# Antibody Fv design against a Bacteroidota cupin domain-containing protein

The starting design is an antibody Fv that sits against several strands and adjoining loops of its target, a cupin domain-containing protein from Bacteroidota.

Starting design: VH: QVQLQQPGTDLVKPGASVKLSCKASGYTGNVYFIHWVKQRPGQGLEWIGNIVVLTGLVNQNEKFKNKATLTVDKSSSTAYMHLSSLTSEDSAVYYCAILRREDNYWGQGTTLTVSS VL: DIVMTQSQKFMSTSVGDRVSVTCKASQNVYDTLAWYQQKPGQSPKALIYSATNRHSGVPDRFTGSGSGTDFTLTISDVQSEDLTEYFCEQSLSILDTFGGGTKLEIK

Target sequence: MRCSFIHHGFCSHYVLCLYVTFEPGARSHWHSHPGGQMLLAIGGIGYYQERGKSIQILQKGDVVKCPPNVPHWHGASPAVAFMQVVITPNTATGRVTWMKPVTDMECANVKK

The predicted pose of the binder on its target:
Amino acid sequence: MRCSFIHHGFCSHYVLCLYVTFEPGARSHWHSHPGGQMLLAIGGIGYYQERGKSIQILQKGDVVKCPPNVPHWHGASPAVAFMQVVITPNTATGRVTWMKPVTDMECANVKK
Amino acid sequence: QVQLQQPGTDLVKPGASVKLSCKASGYTGNVYFIHWVKQRPGQGLEWIGNIVVLTGLVNQNEKFKNKATLTVDKSSSTAYMHLSSLTSEDSAVYYCAILRREDNYWGQGTTLTVSS
Amino acid sequence: DIVMTQSQKFMSTSVGDRVSVTCKASQNVYDTLAWYQQKPGQSPKALIYSATNRHSGVPDRFTGSGSGTDFTLTISDVQSEDLTEYFCEQSLSILDTFGGGTKLEIK
Repeated sequence: MRCSFIHHGFCSHYVLCLYVTFEPGARSHWHSHPGGQMLLAIGGIGYYQERGKSIQILQKGDVVKCPPNVPHWHGASPAVAFMQVVITPNTATGRVTWMKPVTDMECANVKK
Repeated sequence: QVQLQQPGTDLVKPGASVKLSCKASGYTGNVYFIHWVKQRPGQGLEWIGNIVVLTGLVNQNEKFKNKATLTVDKSSSTAYMHLSSLTSEDSAVYYCAILRREDNYWGQGTTLTVSS
Repeated sequence: DIVMTQSQKFMSTSVGDRVSVTCKASQNVYDTLAWYQQKPGQSPKALIYSATNRHSGVPDRFTGSGSGTDFTLTISDVQSEDLTEYFCEQSLSILDTFGGGTKLEIK
């Protein structure tokens, strides 16, 4: 996974906010958050997928709310970096659960 | 319905500062940008920056880094833009907006006149 | 910065005509292109998002086309209320940029 983190974030007992940048073609592993997660696209073209659902293409201004404990992944499109603000509420309820890498086949299954 | 409320006009002297407000109402999400856009008379639109209402995180056009400071009061859903060291070049209409692909809302704009 | 160029600042047309407003991006912006209408003394009104999709309430005489670097807003059967100004905007980068605008005037 090619991912550059941080630049600006704050932390509280209950909320973590991070800028996250994915280089073209980079993506997270499958993962889940016990408190859920929200994504706000700030630039580029991104992919988001919950287990059991199709890939959603994200552009600036799009918001995703991932429910608690739902496996998902996010990353950049193949040709364009993706920049986002990631907001992880209720961090006191537990830590992220990291799962398998996203395969090239899974990532290529983008609906147009 | 979503509304972005801005004061209609403001008249200030050169060298002063001003704080413009933009109150969002009717928007059902808590994670969104408020964008600020400048339009001088008879000219096009120029993006100043945006701010995430929930977190106060700012993305800003480098051209305005020494002119404009963006803040937000999330409890009242009010965004602010502070403009410093005003000159006649700052005389313009300043819009706030929510610019999502499918949801696009603009305030009525504040007309700022910088005059001695 | 991604520069958005609307090469014609003014275009003359008549009610009932078909007119096309063009916008060129300095680099590939894919489909991250919006079109706005702005009447004198009013804030911009969004017409088209993602290069080709009409916003809710926009008459179907407005059509967006193009991708990559070359984009067109076509107005079929021009109405008198359409004789105003149009801007394109790219939203690929964190820095939004707008075209300089094209004013449609009566011929």

All structures and binding changes here come from a computational model that assesses predicted interfaces, and none is measured. Binder residues carry H: (heavy) or L: (light) and are numbered sequentially along each chain, while target residues have no prefix.

On the heavy chain, H:V31, H:F33 and CDR-H2 cover a largely hydrophobic surface that includes C17, Y19, M38, L40, I42 and I87. On the light chain, L:Y30 and L:L92 lie against I45, and L:I94 reaches I42 and M83. Polar contacts gather between I57 and D62, including salt bridges from H:R101 to D62 and from L:D96 to K60.

Each step mutates the parent sequence, meaning the best design so far, and is compared with it.

## Step 1: H:33

The mutation is F to I at position H:33 in CDR-H1, where the ring rests on L40, I42 and G61. Against the parent sequence, the predicted binding advantage goes to the variant.

H:I33 keeps L40 and I42 but gives up G61, and H:V52 leaves L40. Since contacts are lost, the likely benefit is fit: a compact aliphatic side chain may settle here more easily than a ring. H:I33 is carried forward.

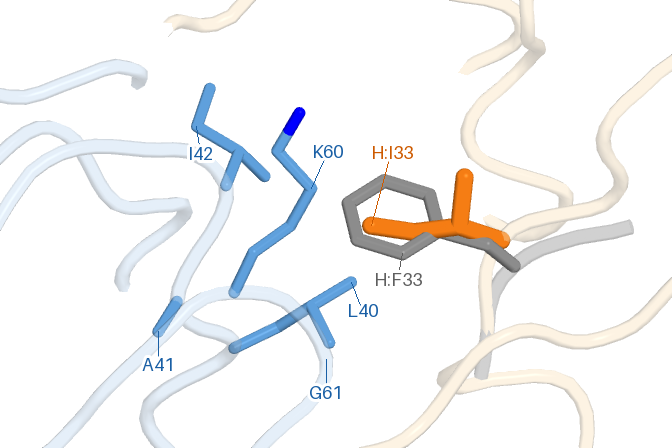
F to I at position H:33, with the old side chain gray, the new one orange and target residues including L40, I42 and G61 blue. The close-ups each come from a single predicted structure, whose polar contacts are dashed; some don't hold up in repeat predictions, and the text doesn't count them.

## Step 2: H:54

L to Y at position H:54 replaces a CDR-H2 leucine lying against C17 and I87. The prediction: essentially no change in binding.

Tyrosine meets the same partners, and H:V52 returns to L40. The ring seems to be accommodated without improving on leucine, so the parent sequence stays.

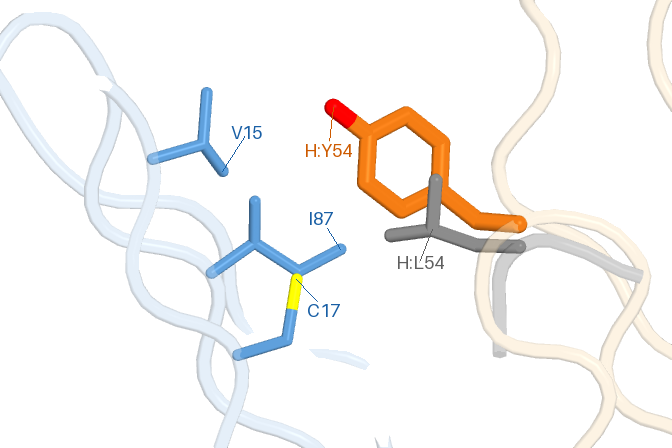
L to Y at position H:54, near V15, C17 and I87.

## Step 3: H:57 and L:31

This step pairs L to Y at position H:57 with D to T at position L:31. The leucine touches Y19, and the aspartate hydrogen-bonds to Q59. In this model, the pair appears to leave the binder no better or worse at binding the target.

H:Y57 still meets Y19 and H:L54 picks up C11, while L:T31 only grazes Q59. The changes may be minor or may cancel. Neither mutation is kept.

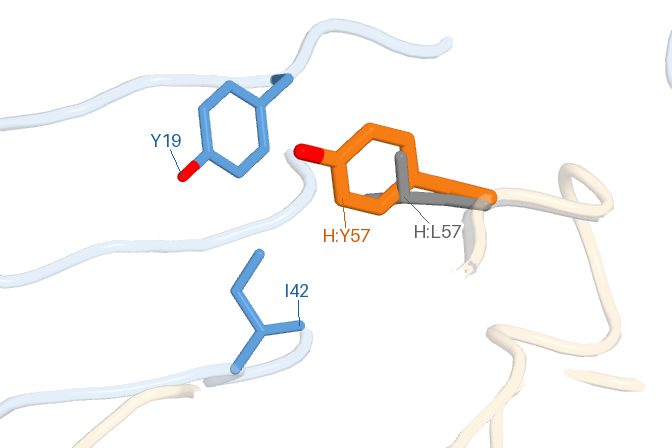
L to Y at position H:57, near Y19 and I42.

## Step 4: H:99

L to M at position H:99 alters a CDR-H3 residue that only brushes K60. With this mutation, the modelled interaction is undisturbed.

Methionine is just as marginal, although H:V52 gains contact with V85. The position probably lies too far back for a longer side chain to help, and leucine stays.

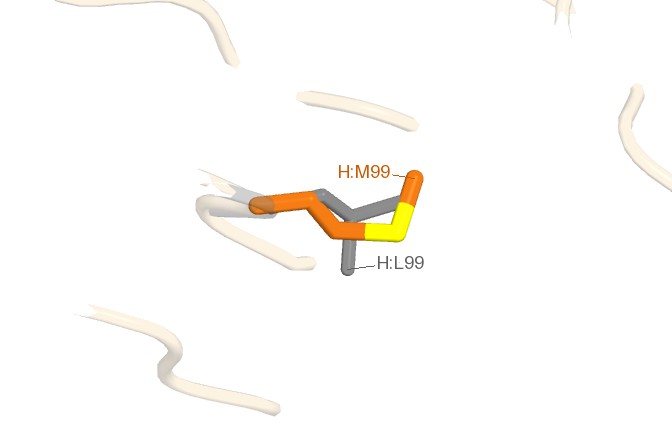
L to M at position H:99, with no target residue close enough to draw.

## Step 5: H:99

Next comes L to I at position H:99, replacing the same leucine at the fringe of K60. This binder is predicted to bind about as strongly as the parent sequence.

Moving the branch point creates no new contact, which suggests that similar hydrophobic residues are interchangeable here. The mutation is not kept.

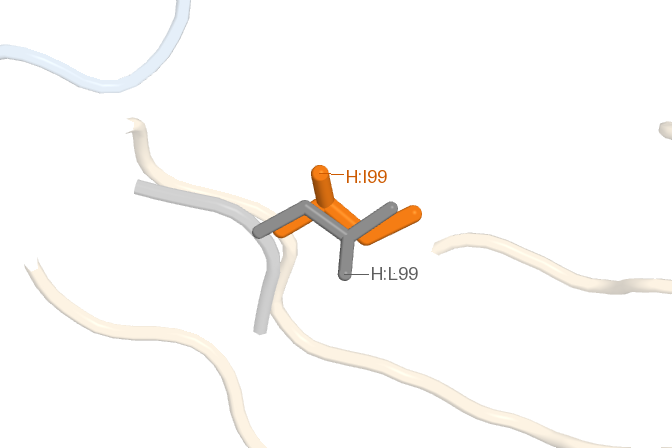
L to I at position H:99, with no target residue within drawing range.

## Step 6: L:30

Y to H at position L:30 changes the CDR-L1 ring that leans on I45 and V80. In predicted binding, variant and parent sequence tie.

Histidine covers both residues, so a smaller ring apparently does the same job. The parent sequence retains tyrosine.

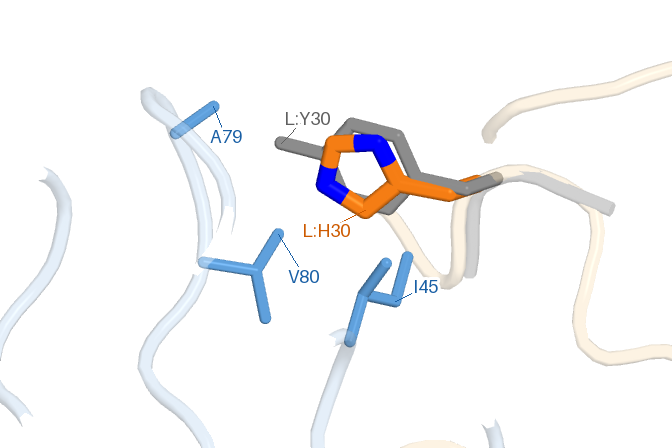
Y to H at position L:30, near I45, A79 and V80.

## Step 7: L:95 and L:96

CDR-L3 receives L to E at position L:95 and D to Y at position L:96. The leucine hardly reaches K60, while the aspartate forms a salt bridge with it. The prediction: a far worse binder.

L:E95 makes a backbone hydrogen bond to K60 and L:Y96 lies against that lysine, but the salt bridge is gone and the pose shifts. H:I33 loses I42, and H:R100 trades its packing on G61 for V63. Losing the charge pair is a plausible cause, though the two mutations are not separated. Both are dropped.

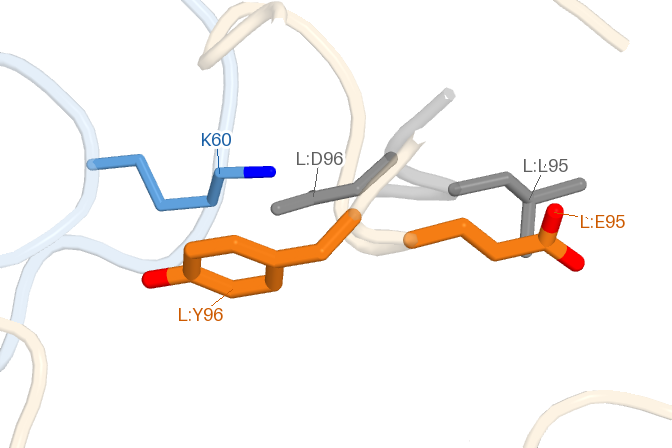
D to Y at position L:96 and L to E at position L:95, near K60.

## Step 8: H:54 and L:92

L to F at position H:54 comes with L to N at position L:92. H:L54 touches C17 and I87, while L:L92 covers G44, I45 and V80 and shares a backbone hydrogen bond with G44. In this model, the pair appears to leave the binder worse at binding the target.

H:F54 adds V15. L:N92 keeps the backbone bond but loses the packing. Elsewhere, H:I33 leaves I42 and H:V52 gains L40. A polar amide probably suits the nonpolar I45 and V80 poorly, although its effect is not isolated. Neither mutation is kept.

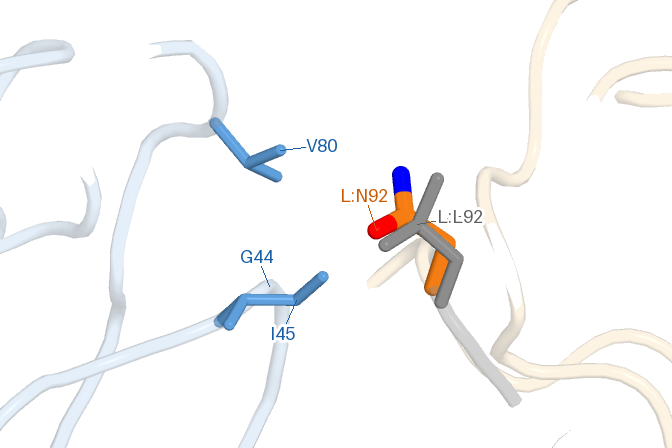
L to N at position L:92, near G44, I45 and V80.

## Step 9: H:32 and L:91

The mutations are Y to P at position H:32 and S to L at position L:91, whose original residues just skim L40 and K60 respectively. Due to the pair, the predicted interaction is undermined.

H:P32 settles on L40 and G61, H:V52 gains L40, and H:R100 forms a salt bridge with D62, while L:L91 stays peripheral. However, H:V31 loses M38, L40 and V63. Proline may reshape CDR-H1 at its neighbour's expense, but L:L91 could also contribute. The parent sequence stands.

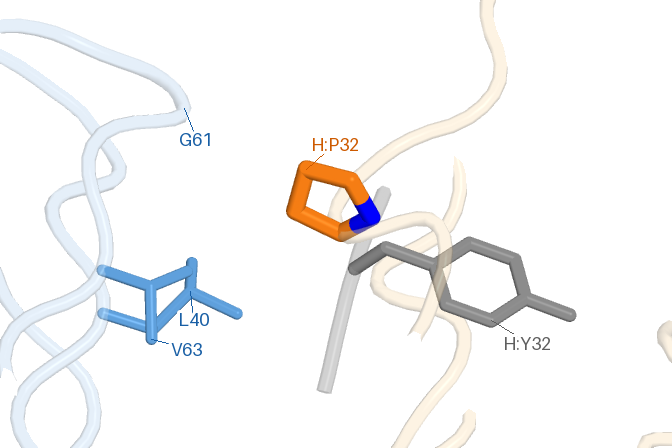
Y to P at position H:32, near L40, G61 and V63.

## Step 10: H:32

Y to L at position H:32 is evaluated alone, replacing the tyrosine that skims L40. This binder is predicted to bind far more weakly than the parent sequence.

Leucine makes no lasting contact with the target, but the contacts do not explain so large a loss. Tyrosine may support the shape of the binder's own loops, and it is retained.

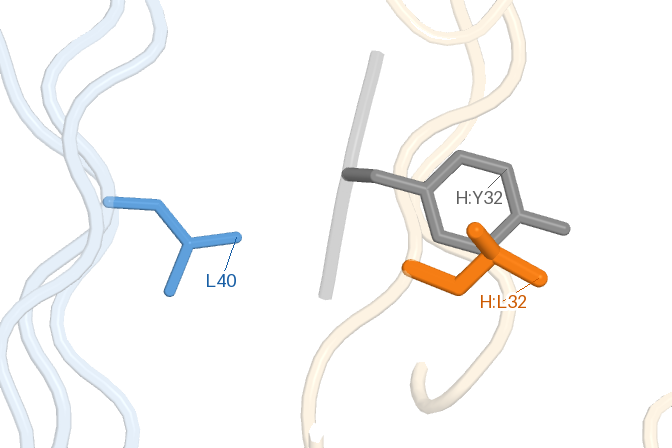
Y to L at position H:32, near L40.

## Step 11: H:57

L to N at position H:57 puts an amide in place of the leucine resting on Y19. Compared with the parent sequence, computed binding is a tie.

H:N57 only grazes M1 and Y19, while H:T55 gains M1. Close packing on Y19 from this position seems dispensable. The mutation is not adopted.

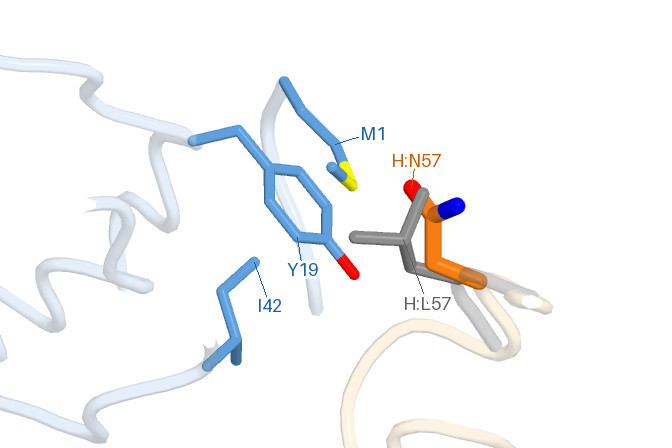
L to N at position H:57, near M1, Y19 and I42.

## Step 12: H:100 and L:91

R to S at position H:100 is combined with S to Y at position L:91. The arginine lies against G61 and hydrogen-bonds to its backbone, while L:S91 scarcely meets K60. The prediction: no appreciable change in binding.

H:S100 still touches G61 but loses the bond. L:Y91 packs against Q59, and both it and L:S50 hydrogen-bond to that glutamine. These gains may offset the loss. Neither mutation is kept.

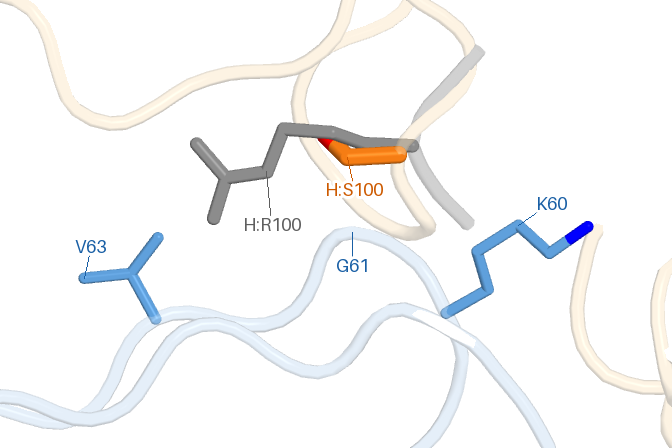
R to S at position H:100, near K60, G61 and V63.

## Step 13: H:33

I to L at position H:33 swaps the isoleucine on L40 and I42 for its isomer. In this model, the binder appears no better or worse at binding the target.

Leucine touches I42 and K60, H:V52 takes up L40, and H:V31 loses V63. Either medium-sized aliphatic shape seems to fit, and isoleucine stays.

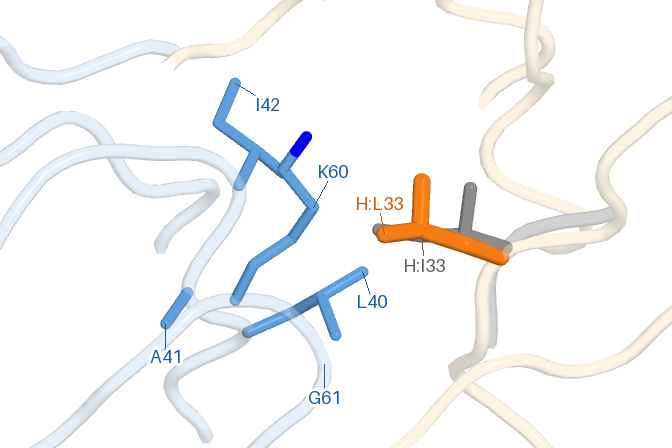
I to L at position H:33, near L40, I42 and K60.

## Step 14: H:54 and L:94

This step makes L to I at position H:54 and I to L at position L:94. H:L54 touches C17 and I87, while L:I94 now packs only on M83 and has a backbone hydrogen bond to K60. Due to these mutations, the predicted interaction is reinforced.

Both positions keep their contacts, with H:I54 adding C11 and L:L94 adding I42. Altered branching probably fits the hydrophobic strands more closely without extra bulk. Neither mutation can be credited alone, and both are carried forward.

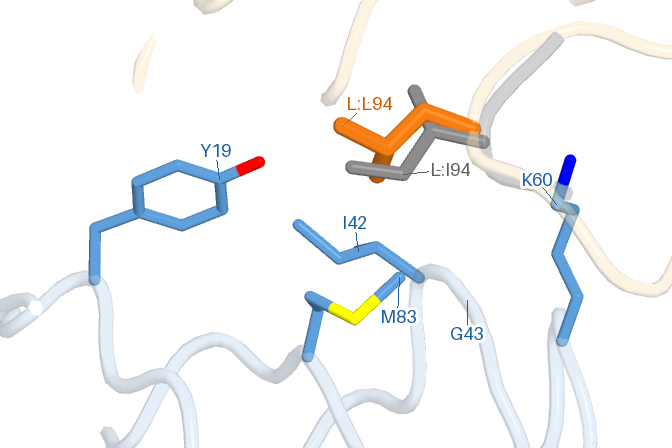
I to L at position L:94, near I42, K60 and M83.

## Step 15: H:33 and H:57

I to S at position H:33 is evaluated with L to Q at position H:57. The isoleucine covers L40 and I42, and the leucine meets Y19. This binder is expected to bind more weakly than the parent sequence.

H:S33 hardly reaches L40, and H:Q57 has no stable partner. L:Y30 also loses A79, while L:S91 gains K60. Because H:57 tolerates an amide in step 11, uncovering L40 and I42 is the likelier cause, though this remains an inference. Both mutations are dropped.

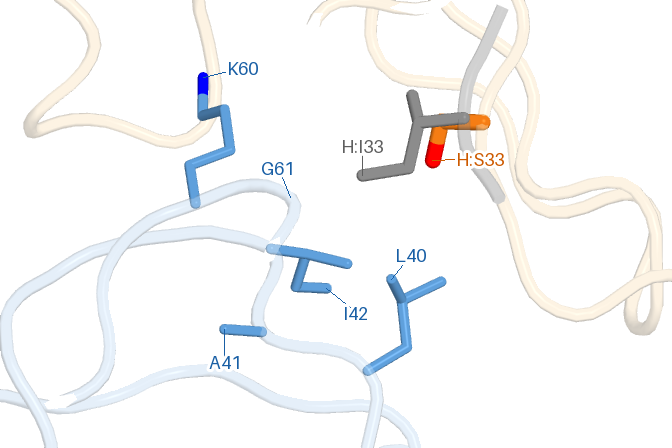
I to S at position H:33, near L40, I42 and G61.

## Step 16: H:100 and L:31

R to K at position H:100 accompanies D to N at position L:31. The arginine touches G61 and bonds to its backbone, and the aspartate hydrogen-bonds to Q59. Predicted binding is level with that of the parent sequence.

H:K100 keeps the packing without the bond, and L:N31 still bonds to Q59. This suggests that neither the G61 bond nor a charge at L:31 is essential. The parent sequence is unchanged.

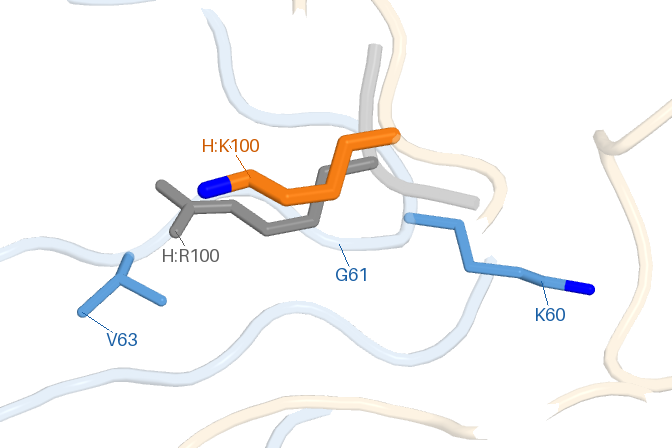
R to K at position H:100, near K60, G61 and V63.

## Step 17: L:50 and L:96

The mutations are S to L at position L:50 and D to E at position L:96. In the parent sequence, the serine hydrogen-bonds to Q59 and the aspartate forms the K60 salt bridge. The prediction: a much worse binder.

L:E96 keeps the salt bridge and packs against K60. L:L50 touches Q59, but its side chain cannot hydrogen-bond. Q59 also loses its bond with L:D31 and its packing with H:R101 and L:T32, while H:T55 gains a hydrogen bond and packing at Y19. The leucine may crowd Q59, or the longer glutamate may displace this stretch of the interface. Neither is kept.

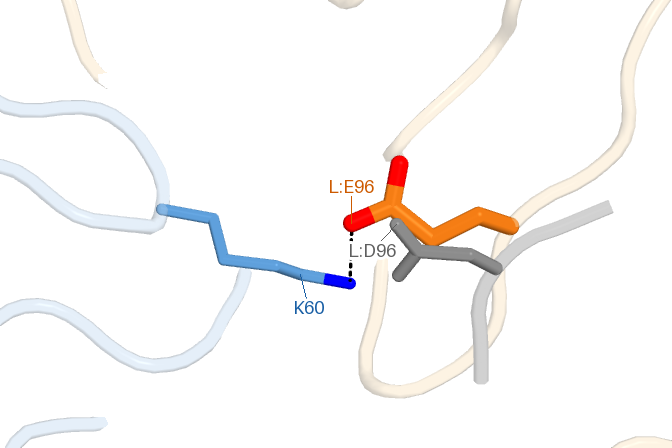
D to E at position L:96, near K60.

## The resulting design

The best design is the step 14 variant, which carries F to I at position H:33, L to I at position H:54 and I to L at position L:94. It is predicted to bind far better than the starting design, and its interface is modelled with confidence.

Final design: VH: QVQLQQPGTDLVKPGASVKLSCKASGYTGNVYIIHWVKQRPGQGLEWIGNIVVITGLVNQNEKFKNKATLTVDKSSSTAYMHLSSLTSEDSAVYYCAILRREDNYWGQGTTLTVSS VL: DIVMTQSQKFMSTSVGDRVSVTCKASQNVYDTLAWYQQKPGQSPKALIYSATNRHSGVPDRFTGSGSGTDFTLTISDVQSEDLTEYFCEQSLSLLDTFGGGTKLEIK

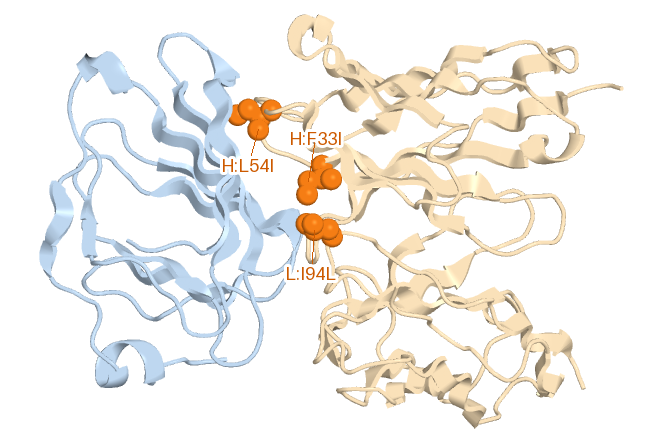
The final complex, with the target pale blue, the binder pale orange and side chains that differ from the start as orange spheres.

## What this target wants from a binder

The predictions favor medium-sized aliphatic side chains on the hydrophobic strands. Isoleucine or leucine suits H:33, beside H:V31 on the surface around L40. H:I54 and L:L94 are favored as a pair, the first covering C11, C17 and I87 and the second I42 and M83. Leucine at L:92 supplies nonpolar contact with I45.

On the polar stretch, the favored arrangement has L:D96 paired with K60, H:R101 paired with D62, and small hydrogen-bonding residues at L:31 and L:50 around Q59. Both variants that replace L:D96 fare far worse, although each carries a second mutation. H:57, H:99, H:100 and L:30 accept some variation without predicted gain.

The predictions argue against replacing H:Y32, however little of the target it touches. With less certainty, because the evidence comes from paired mutations, they also argue against small polar residues at H:33 or L:92 and a bulky hydrophobic residue at L:50.